# Mutating an antibody Fv against a Camelimonas DUF3253 domain-containing protein

Target, the DUF3253 domain-containing protein from Camelimonas: MQRRRGVGVHLGLEEAARALLRAAGEGELVDPAVIARAVGGEKPEGWGPLMQPLRLALVKLAHDGSVIIYRKGTPADPDTFRGLYKVGRGPNFDVWEI

Starting Fv, with heavy and light chains each numbered sequentially: VH: QVQLQESGPGLVKPSETLSLTCTVSGGSSNIKFREWGWIRQPPGKGLEWIGSIMALGKTNYNPSLKSRVTISVDTSKNQFSLKMNSMTAADTAVYYCARIGRVSSPDFPYRRSDVFAYWGQGTLVTVSS VL: QSALTQPPSVSGAPGQRVAISCTGSSANIGGGYAVHWYQQLPRTAPKLLIYGSSNRASGVPDRFSGSQSGTSASLVITGLQPEDEADYFCQSYDSSLNSLVFGTGTKVTVL

Here is the predicted structure of the unmutated complex.
């Protein structure tokens, strides 16, 4: 299994995404704005700028099978999706965190 | 590599409150997105789980200690803390902080049991008049 | 009354094999909850040795191995070395106690 990492801010967003998906439970979908607020705070000035880097982090996680991006309740192609989305656990969602 | 360091008083009088802090360094993770625990060990004896703080602040406590224990996080200082009220001589122990790992996957044949992946060096707390 | 019971001590000569049992119940190991093992060298903090029944933590030599079956788990040390002299603890989750639980501990003595 090959693992990819971004810069420090990107790594923090990946960790937040995993934590939120783990807390939500199997089968549950998470709004990316909820993840962004967990990192950047409740004020839009804090979380708003995180939405684009978070999207890139989630696409990276989708490529390694850790998450699935959902559009209108249906899995979407991480390379081509547009518009509002949610994220769920993927088939390779790794909870081995030693 | 993540490193953990306990700090706090080594001596506590009976009936008083123990307050310990664990400072986390050496990792790139935000402390609020990881899980942390406190474990104690009376001298010459075994290990006892005190409690844990999960990602985003949810706490789980050993039911036998729950009425006396509070665990909290200060993300600005990269620290988490233990407070334990009403200390007695039976609470004399080495207290450890630890980072919790999770062990679970779709194909793993065992149910989740949290694991203590990295430990602080420990701090002896003696409860004595 | 401990939820996970270990022998108080085991011993072996250098090069020998020792095994440490961790005996639980249907509420913990028998319920399928994963077992972890820790090594505690004299006057030091515990260190993770085996996690998820049989996975070695980073840097742990392959002479350490773990398994679990039924209501019990086992840690095996082959090719026993003087530096393996330590206390060893198993750990799991107990659903009846709603608590993480540690075994009673086993002192390994190298003769």
């Amino acid at each position: 299994m090959q693992r990819r990492r971004g810069v420090g801010v990107h790594l923090g967003l990946e960790e937040a995404a995993r934590a939120l998906l783990r807390a939500a439970g199997e089968g549950e979908l998470v709004d990316p704005a909820v993840i962004a607020r967990a990192v950047g705070g409740e004020k839009p000035e804090g979380w708003g700028p995180l939405m684009q880097p978070l999207r890139l982090a989630l696409v990276k996680l989708a490529h390694d099978g850790s998450v699935i991006i959902y559009r209108k309740g249906t899995p979407a192609d991480p390379d081509t999706f547009r518009g509002l989305y949610k994220v769920g656990r993927g088939p390779n969602f790794d909870v081995w965190e030693i | 590599q993540v490193q953990l360091q306990e700090s706090g008083p080594g001596l506590v009088k009976p009936s008083e409150t123990l307050s310990l802090t664990c400072t986390v360094s050496g990792g790139s993770s935000n402390i609020k997105f990881r899980e942390w625990g406190w474990i104690r060990q009376p001298p010459g004896k075994g290990l006892e789980w005190i409690g844990s703080i999960m990602a985003l602040g949810k706490t789980n406590y050993n039911p036998s200690l729950k009425s006396r224990v509070t665990i909290s996080v200060d993300t600005s200082k990269n620290q988490f803390s233990l407070k334990m009220n009403s200390m007695t001589a039976a609470d004399t122990a080495v207290y450890y902080c630890a980072r919790i790992g999770r062990v679970s996957s779709p194909d793993f044949p065992y149910r989740r049991s949290d694991v203590f992946a990295y430990w602080g060096q420990g701090t002896l707390v003696t409860v004595s008049s | 009354q401990s939820a996970l019971t270990q022998p108080p001590s085991v011993s072996g000569a250098p090069g020998q094999r020792v095994a440490i049992s961790c005996t639980g119940s249907s509420a913990n190991i028998g319920g399928g909850y994963a077992v972890h093992w820790y090594q505690q060298l004299p006057r030091t903090a515990p260190k993770l040795l085996i996690y998820g029944s049989s996975n070695r933590a980073s840097g742990v030599p392959d002479r350490f191995s773990g398994s679990q079956s039924g209501t019990s788990a086992s840690l095996v040390i082959t090719g026993l070395q003087p530096e393996d002299e330590a206390d060893y603890f198993c750990q799991s989750y107990d659903s009846s106690l709603n608590s993480l639980v540690f075994g009673t501990g086993t002192k390994v003595t190298v003769l």

All structures and effects on binding described here were predicted by computation rather than measured.

## Trial 1

The first trial put leucine in place of heavy Arg34, in CDR-H1, and isoleucine in place of light Tyr51, in the framework. The arginine had formed a salt bridge with target Glu97, and the tyrosine had rested against target Trp96 and Ile98.

The pair weakened predicted binding, so the starting design remained the current lead. The variant could not be placed reliably on the target. Leucine cannot pair with a carboxylate, which may explain the loss, although the light-chain mutation could have contributed.

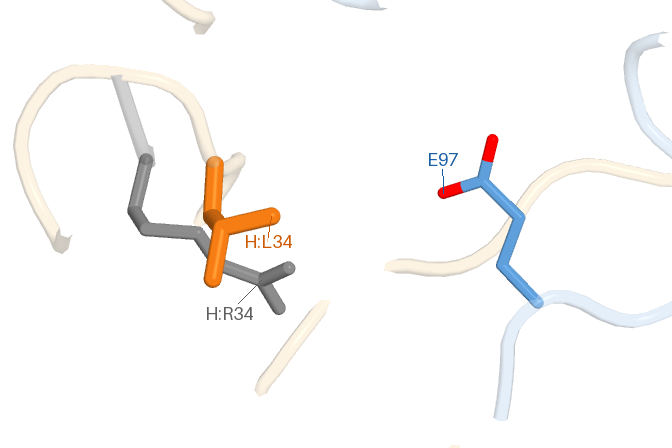
Leucine in place of heavy Arg34 near target Glu97, with the old side chain gray, the new one orange and target residues blue. The close-ups each come from a single predicted structure, whose polar contacts are dashed; some don't hold up in repeat predictions, and the text doesn't count them.

## Trial 2

Histidine went in place of heavy Arg102, in CDR-H3, and tryptophan in place of light Tyr51. Arg102 had lain against target Arg22, like charge beside like charge, and made a backbone hydrogen bond with target Glu97. Tyr51 had touched target Trp96 and Ile98.

With these mutations, binding would probably have been about the same, and the current lead was kept. His102 met target Arg22 and Val95, and its backbone bonded to target Trp96 instead. Light Trp51 retained only the Ile98 contact, while heavy Arg99 lost its hydrogen bond to that residue's backbone. Relief from charge repulsion may have been offset by these losses.

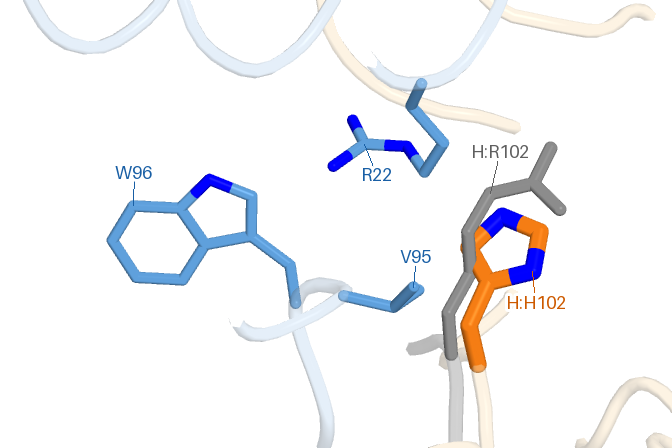
Histidine in place of heavy Arg102, with target Arg22, Val95 and Trp96.

## Trial 3

This trial combined serine in place of heavy Asn30, which had only grazed target Glu15, with tyrosine in place of heavy Arg102, the neighbor of target Arg22 and Glu97.

Predicted affinity climbed, and the variant became the current lead. Ser30 stayed at the margin. Tyr102 kept both the Arg22 contact and the backbone bond to Glu97, and heavy Met54 gained contact with target Ala23. A neutral aromatic ring plausibly suited the target arginine better than another positive charge, though the serine's share was not isolated.

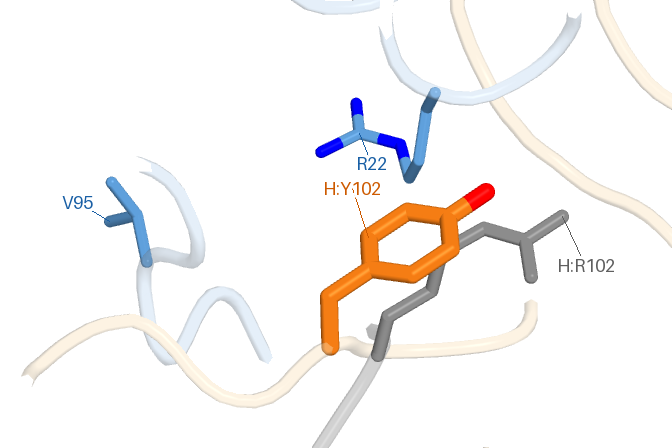
Tyrosine in place of heavy Arg102, with target Arg22 and Val95.

## Trial 4

Next came aspartate in place of heavy Ser30 and leucine in place of heavy Tyr102. The serine had brushed target Glu15, while the tyrosine had leaned on target Arg22 and bonded to Glu97 through its backbone.

Put simply, the binder was predicted to stick far less tightly, and both mutations were dropped. No dependable complex emerged. Aspartate may have been repelled by Glu15, and leucine lacked a flat ring to lay against the arginine.

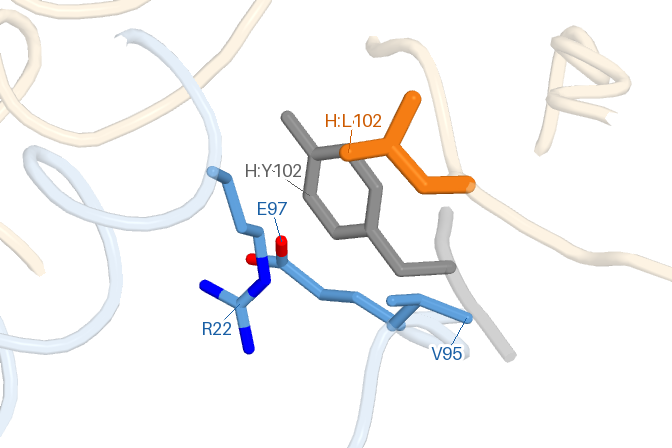
Leucine in place of heavy Tyr102, with target Arg22, Val95 and Glu97.

## Trial 5

Within CDR-H3, isoleucine went in place of heavy Val103 and valine in place of heavy Ser104. Val103 had made faint contact with target Asp94, and Ser104 with target Asn92, Asp94 and Val95.

The mutations greatly weakened modelled binding and were discarded. The binding arrangement became uncertain, which such faint contacts did little to explain. Added bulk at adjacent positions may have disturbed the fit against the target loop.

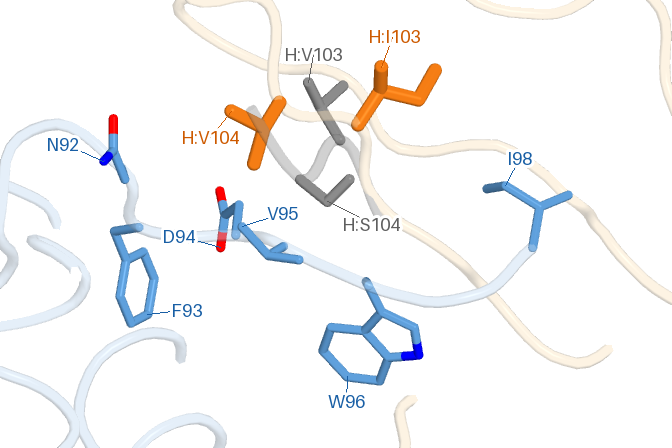
Isoleucine in place of heavy Val103 and valine in place of heavy Ser104, with target Asn92 through Trp96 and Ile98.

## Trial 6

Histidine in place of heavy Ser30 was paired with glutamate in place of heavy Gly101. The serine had skimmed target Glu15, and the glycine, in CDR-H3, had just reached target Glu97 and Ile98.

Had these mutations been kept, binding would probably have been severely compromised, so the current lead stood. The model found no trustworthy placement. Glutamate brought bulk and negative charge close to Glu97, a plausible cause that could not be separated from the histidine's effect.

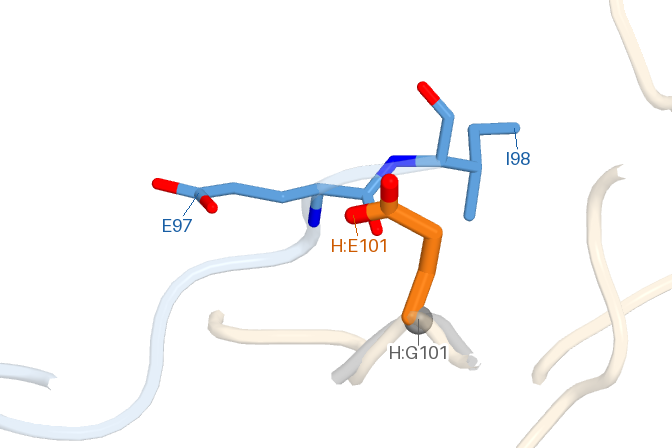
Glutamate in place of heavy Gly101, laid onto the earlier design's pose, with target Glu97 and Ile98.

## Trial 7

In CDR-H1, phenylalanine went in place of heavy Lys32 and histidine in place of heavy Arg34. Lys32 had hydrogen-bonded to the backbone of target Ala38, and Arg34 had formed salt bridges with target Glu15 and Glu97.

Computed affinity slipped sharply, and the variant was set aside. Its position on the target was unresolved. Phenylalanine's side chain cannot donate a hydrogen bond, and histidine is short and mostly neutral, so both polar attachments had probably suffered.

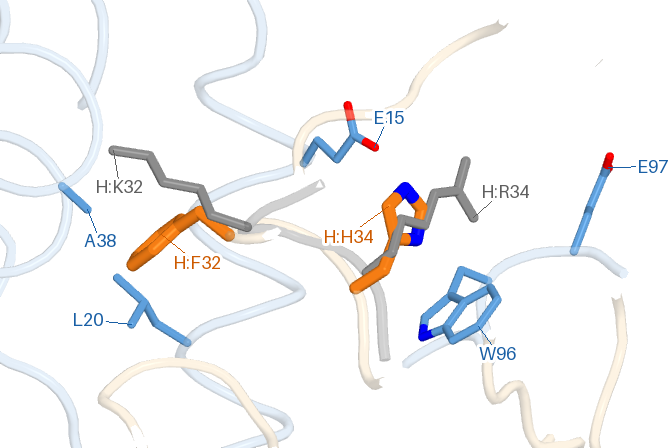
Phenylalanine in place of heavy Lys32 and histidine in place of heavy Arg34, with target Glu15, Leu20, Ala38, Trp96 and Glu97.

## Trial 8

This trial used valine in place of heavy Phe33 and isoleucine in place of heavy Tyr118. Phe33, in CDR-H1, had nestled among target helix residues Glu15, Ala16, Ala19, Ala38 and Val39. Tyr118, in CDR-H3, had lightly touched target Ile98.

In short, the binder was expected to hold on much less tightly, and neither mutation was retained. No convincing complex was obtained. Valine was probably too small to cover the largely nonpolar patch, although the second mutation was not ruled out.

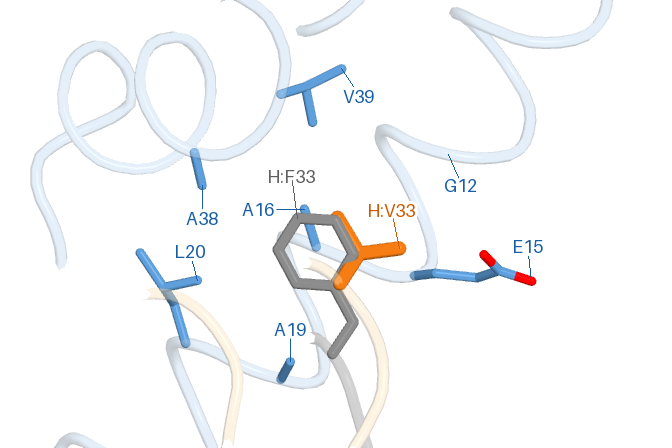
Valine in place of heavy Phe33, with target Gly12, Glu15, Ala16, Ala19, Leu20, Ala38 and Val39.

## Trial 9

Arginine went in place of heavy Lys32 and glycine in place of light Tyr51. The lysine had bonded to the backbone of target Ala38, and the tyrosine had rested on target Ile98.

Together they greatly strengthened predicted binding, and the variant became the current lead. Arg32 preserved the Ala38 bond, while Gly51 only grazed target Trp96. In CDR-L2, light Asn55 and Ala57 gained contact with Trp96, and heavy Tyr110 reached target Gly90. Removing the ring may have let the target loop settle closer, and arginine may have made a better donor, but neither mutation was tested alone.

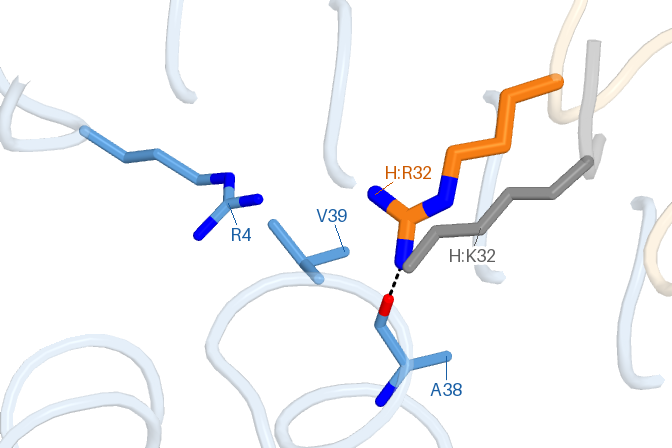
Arginine in place of heavy Lys32, with target Arg4, Ala38 and Val39.

## Trial 10

Lysine in place of heavy Arg32 was combined with tyrosine in place of heavy Phe33. Arg32 had bonded to target Ala38, and Phe33 had covered target Glu15, Ala16, Ala19, Ala38 and Val39.

With this pair, binding would probably have been badly impaired, so the current lead was unchanged. Lys32 now scarcely reached Ala38, and Tyr33 held only Glu15 and Ala16. Since lysine had made the Ala38 bond in earlier designs, the added hydroxyl was the likelier culprit, perhaps by forcing the ring out of its nonpolar site.

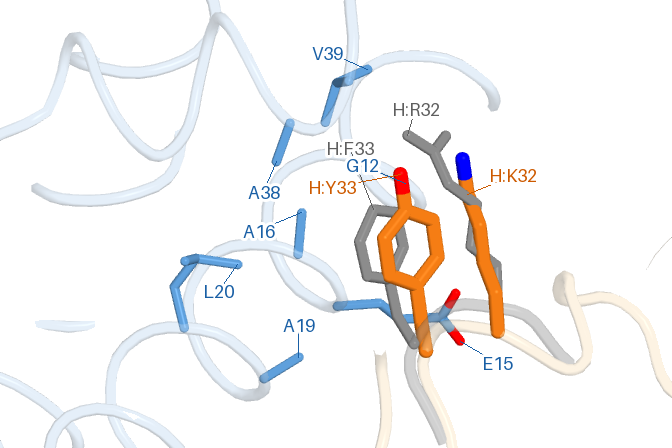
Tyrosine in place of heavy Phe33 and lysine in place of heavy Arg32, with target Gly12, Glu15, Ala16, Ala19, Leu20, Ala38 and Val39.

## Trial 11

Threonine went in place of heavy Ser29, in CDR-H1, and phenylalanine in place of heavy Ser113, in CDR-H3. The serines had made glancing contact with target Glu15 and Asp94, respectively.

Modelled affinity fell steeply, and the mutations were dropped. Thr29 pressed against Glu15, Phe113 found no lasting partner, and the binder shifted. Heavy Phe33 gained a backbone hydrogen bond to target Arg22, heavy Glu35 a salt bridge with it, and heavy Ala55 a contact with target Ala19. However, heavy Met54 left Arg22, heavy Arg99 lost its bond to target Ile98, and heavy Tyr110 left target Gly90. The new contacts apparently did not repay the displacement.

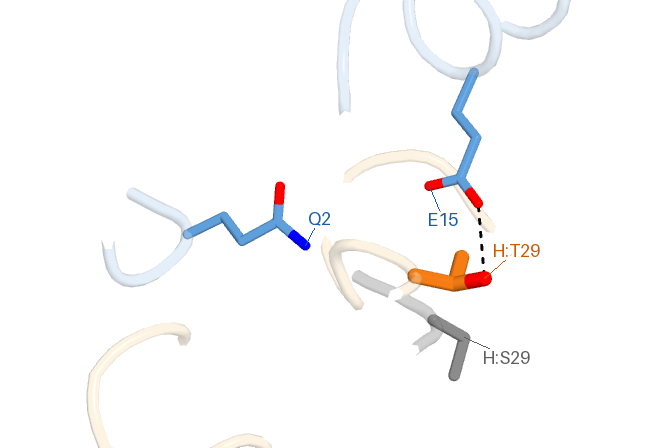
Threonine in place of heavy Ser29, with target Gln2 and Glu15.

## Trial 12

This trial put aspartate in place of heavy Phe33 and proline in place of heavy Ser104. Phe33 had filled the patch around target Ala16, Ala19 and Val39, and Ser104 had hydrogen-bonded to the backbone of target Asp94, partly through its own backbone.

Put simply, the variant was predicted to stick far more loosely and was not kept. It had no well-defined bound position. Either mutation could have been responsible: aspartate brought charge to a nonpolar site beside target Glu15, and proline lacked both the hydroxyl and the backbone NH.

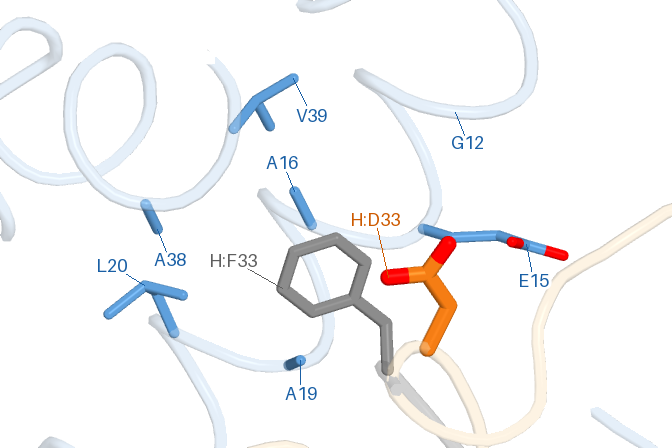
Aspartate in place of heavy Phe33, laid onto the earlier design's pose, with target Gly12, Glu15, Ala16, Ala19, Leu20, Ala38 and Val39.

## Trial 13

Serine went in place of heavy Arg32 and threonine in place of heavy Tyr102. Arg32 had bonded to target Ala38. Tyr102 had lain against target Arg22, Asp94 and Glu97, with a backbone bond to the last.

The pair strongly weakened computed binding, leaving the current lead in place. The complex could not be modelled with confidence. Both replacements were probably too short, serine to reach Ala38 and threonine to span the target's helix and loop.

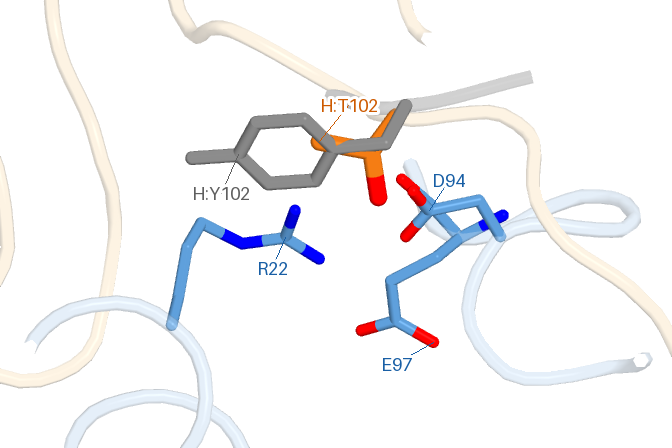
Threonine in place of heavy Tyr102, laid onto the earlier design's pose, with target Arg22, Asp94 and Glu97.

## Trial 14

Isoleucine in place of heavy Val103 was paired with lysine in place of heavy Pro109, both in CDR-H3. Val103 had rested against target Trp96, and Pro109 had brushed target Pro91 and Asp94.

With these mutations, binding would probably have been compromised, and they were discarded. Ile103 added contact with target Ile98, and heavy Ser104 gained a backbone bond with target Val95, but Lys109 touched nothing consistently. Heavy Leu56, heavy Tyr110 and light Ala57 lost target Leu20, Gly90 and Trp96, respectively. Losing proline's rigidity may have loosened the loop, though isoleucine, present in trial 5 too, may also have fitted poorly.

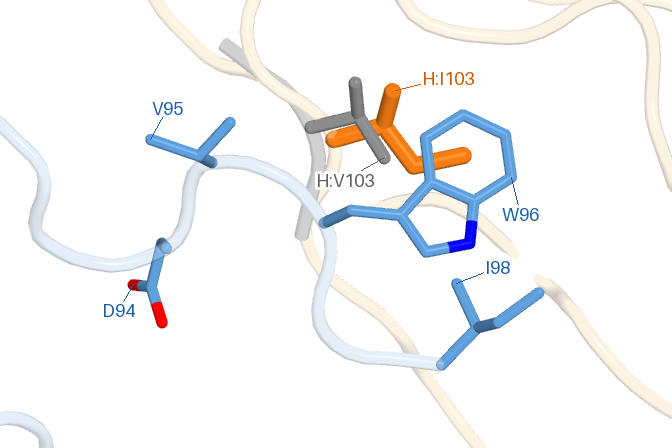
Isoleucine in place of heavy Val103, with target Asp94, Val95, Trp96 and Ile98.

## Trial 15

Glutamate went in place of heavy Tyr118, which had leaned on target Ile98, and asparagine in place of light Arg56, which had skimmed target Trp96 from CDR-L2.

Expected affinity dropped markedly, and the current lead stayed. Neither new residue held a stable contact. Heavy Arg99 and Ala117 lost their hold on Ile98, and light Ala57 left Trp96. Heavy Ala55, Lys58 and Val103 gained contact with target Ala19, Ala23 and Ile98, respectively, without making up the loss. An acid probably suited the hydrophobic end of the target poorly, although the asparagine's part was unknown.

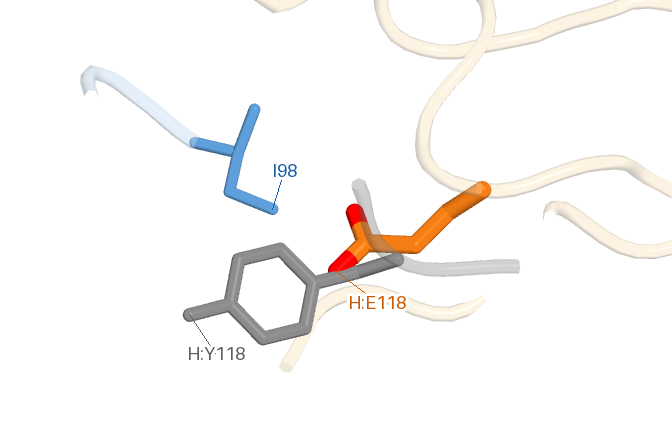
Glutamate in place of heavy Tyr118, with target Ile98.

## Trial 16

This trial put tryptophan in place of both heavy Arg32 and heavy Arg99. The arginines had hydrogen-bonded to the target backbone, at Ala38 from CDR-H1 and at Ile98 from CDR-H3.

In short, the binder was predicted to cling much less tightly, and the variant was dropped. No credible placement was found. Rigid indole rings probably could not reproduce the reach of these flexible, positively charged donors.

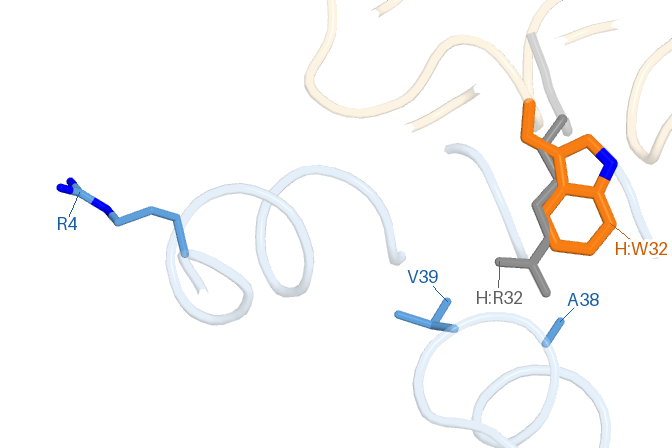
Tryptophan in place of heavy Arg32, with target Arg4, Ala38 and Val39.

## Trial 17

Valine went in place of heavy Ile100 and lysine in place of heavy Arg112. Neither CDR-H3 residue had made lasting contact with the target.

The mutations strengthened predicted binding, and the variant became the current lead. Both new side chains also stayed clear of the target, and heavy Tyr118 lost its contact with target Ile98. The contacts did not explain the gain, which may have come from a subtle change in loop shape.

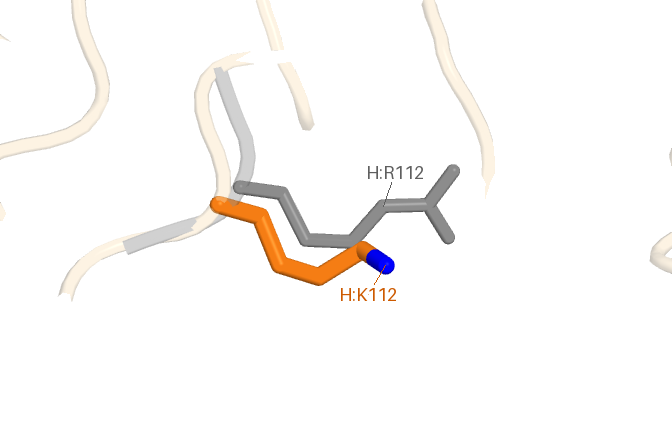
Lysine in place of heavy Arg112, with no target residue close enough to be drawn.

## The final design

The best design came from trial 17: VH: QVQLQESGPGLVKPSETLSLTCTVSGGSSSIRFREWGWIRQPPGKGLEWIGSIMALGKTNYNPSLKSRVTISVDTSKNQFSLKMNSMTAADTAVYYCARVGYVSSPDFPYRKSDVFAYWGQGTLVTVSS VL: QSALTQPPSVSGAPGQRVAISCTGSSANIGGGYAVHWYQQLPRTAPKLLIGGSSNRASGVPDRFSGSQSGTSASLVITGLQPEDEADYFCQSYDSSLNSLVFGTGTKVTVL

It carried heavy Ser30, Arg32, Val100, Tyr102 and Lys112, together with light Gly51. Its interface was modelled with confidence, and its predicted binding was far stronger than that of the starting design.

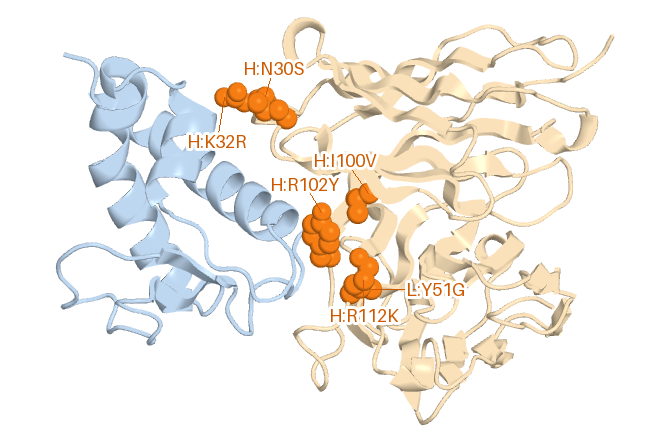
The final complex, with the target pale blue, the binder pale orange and side chains that differ from the start as orange spheres.

## What this target wants from a binder

Because mutations came in pairs, preferences at single positions remain inferences. On the target's helices, the predictions favor phenylalanine at heavy 33, covering Ala16, Ala19, Ala38 and Val39. Beside it they favor a long, positive donor at heavy 32 for the Ala38 backbone, and arginine at heavy 34 for Glu15 and the Ile98 backbone. Nonpolar heavy Met54, Ala55 and Leu56 extend the contact across target Ala19, Leu20, Arg22 and Ala23.

Along the target's terminal loop, they favor tyrosine at heavy 102, bridging target Arg22 and Glu97, with heavy Arg99 and Ser104 bonding to the backbones of target Ile98 and Asp94. Heavy Pro109 and Tyr110 cover target Pro91. Heavy Val103, light Asn55 and light Ala57 surround target Trp96, with glycine leaving room at light 51.

The predictions argue against smaller or more polar residues at heavy 33, short or aliphatic ones at heavy 102, and loss of positive charge at heavy 32, 34 or 99. They also disfavor acids near target Glu15, Glu97 or Ile98, and added bulk or proline at heavy 103 and 104.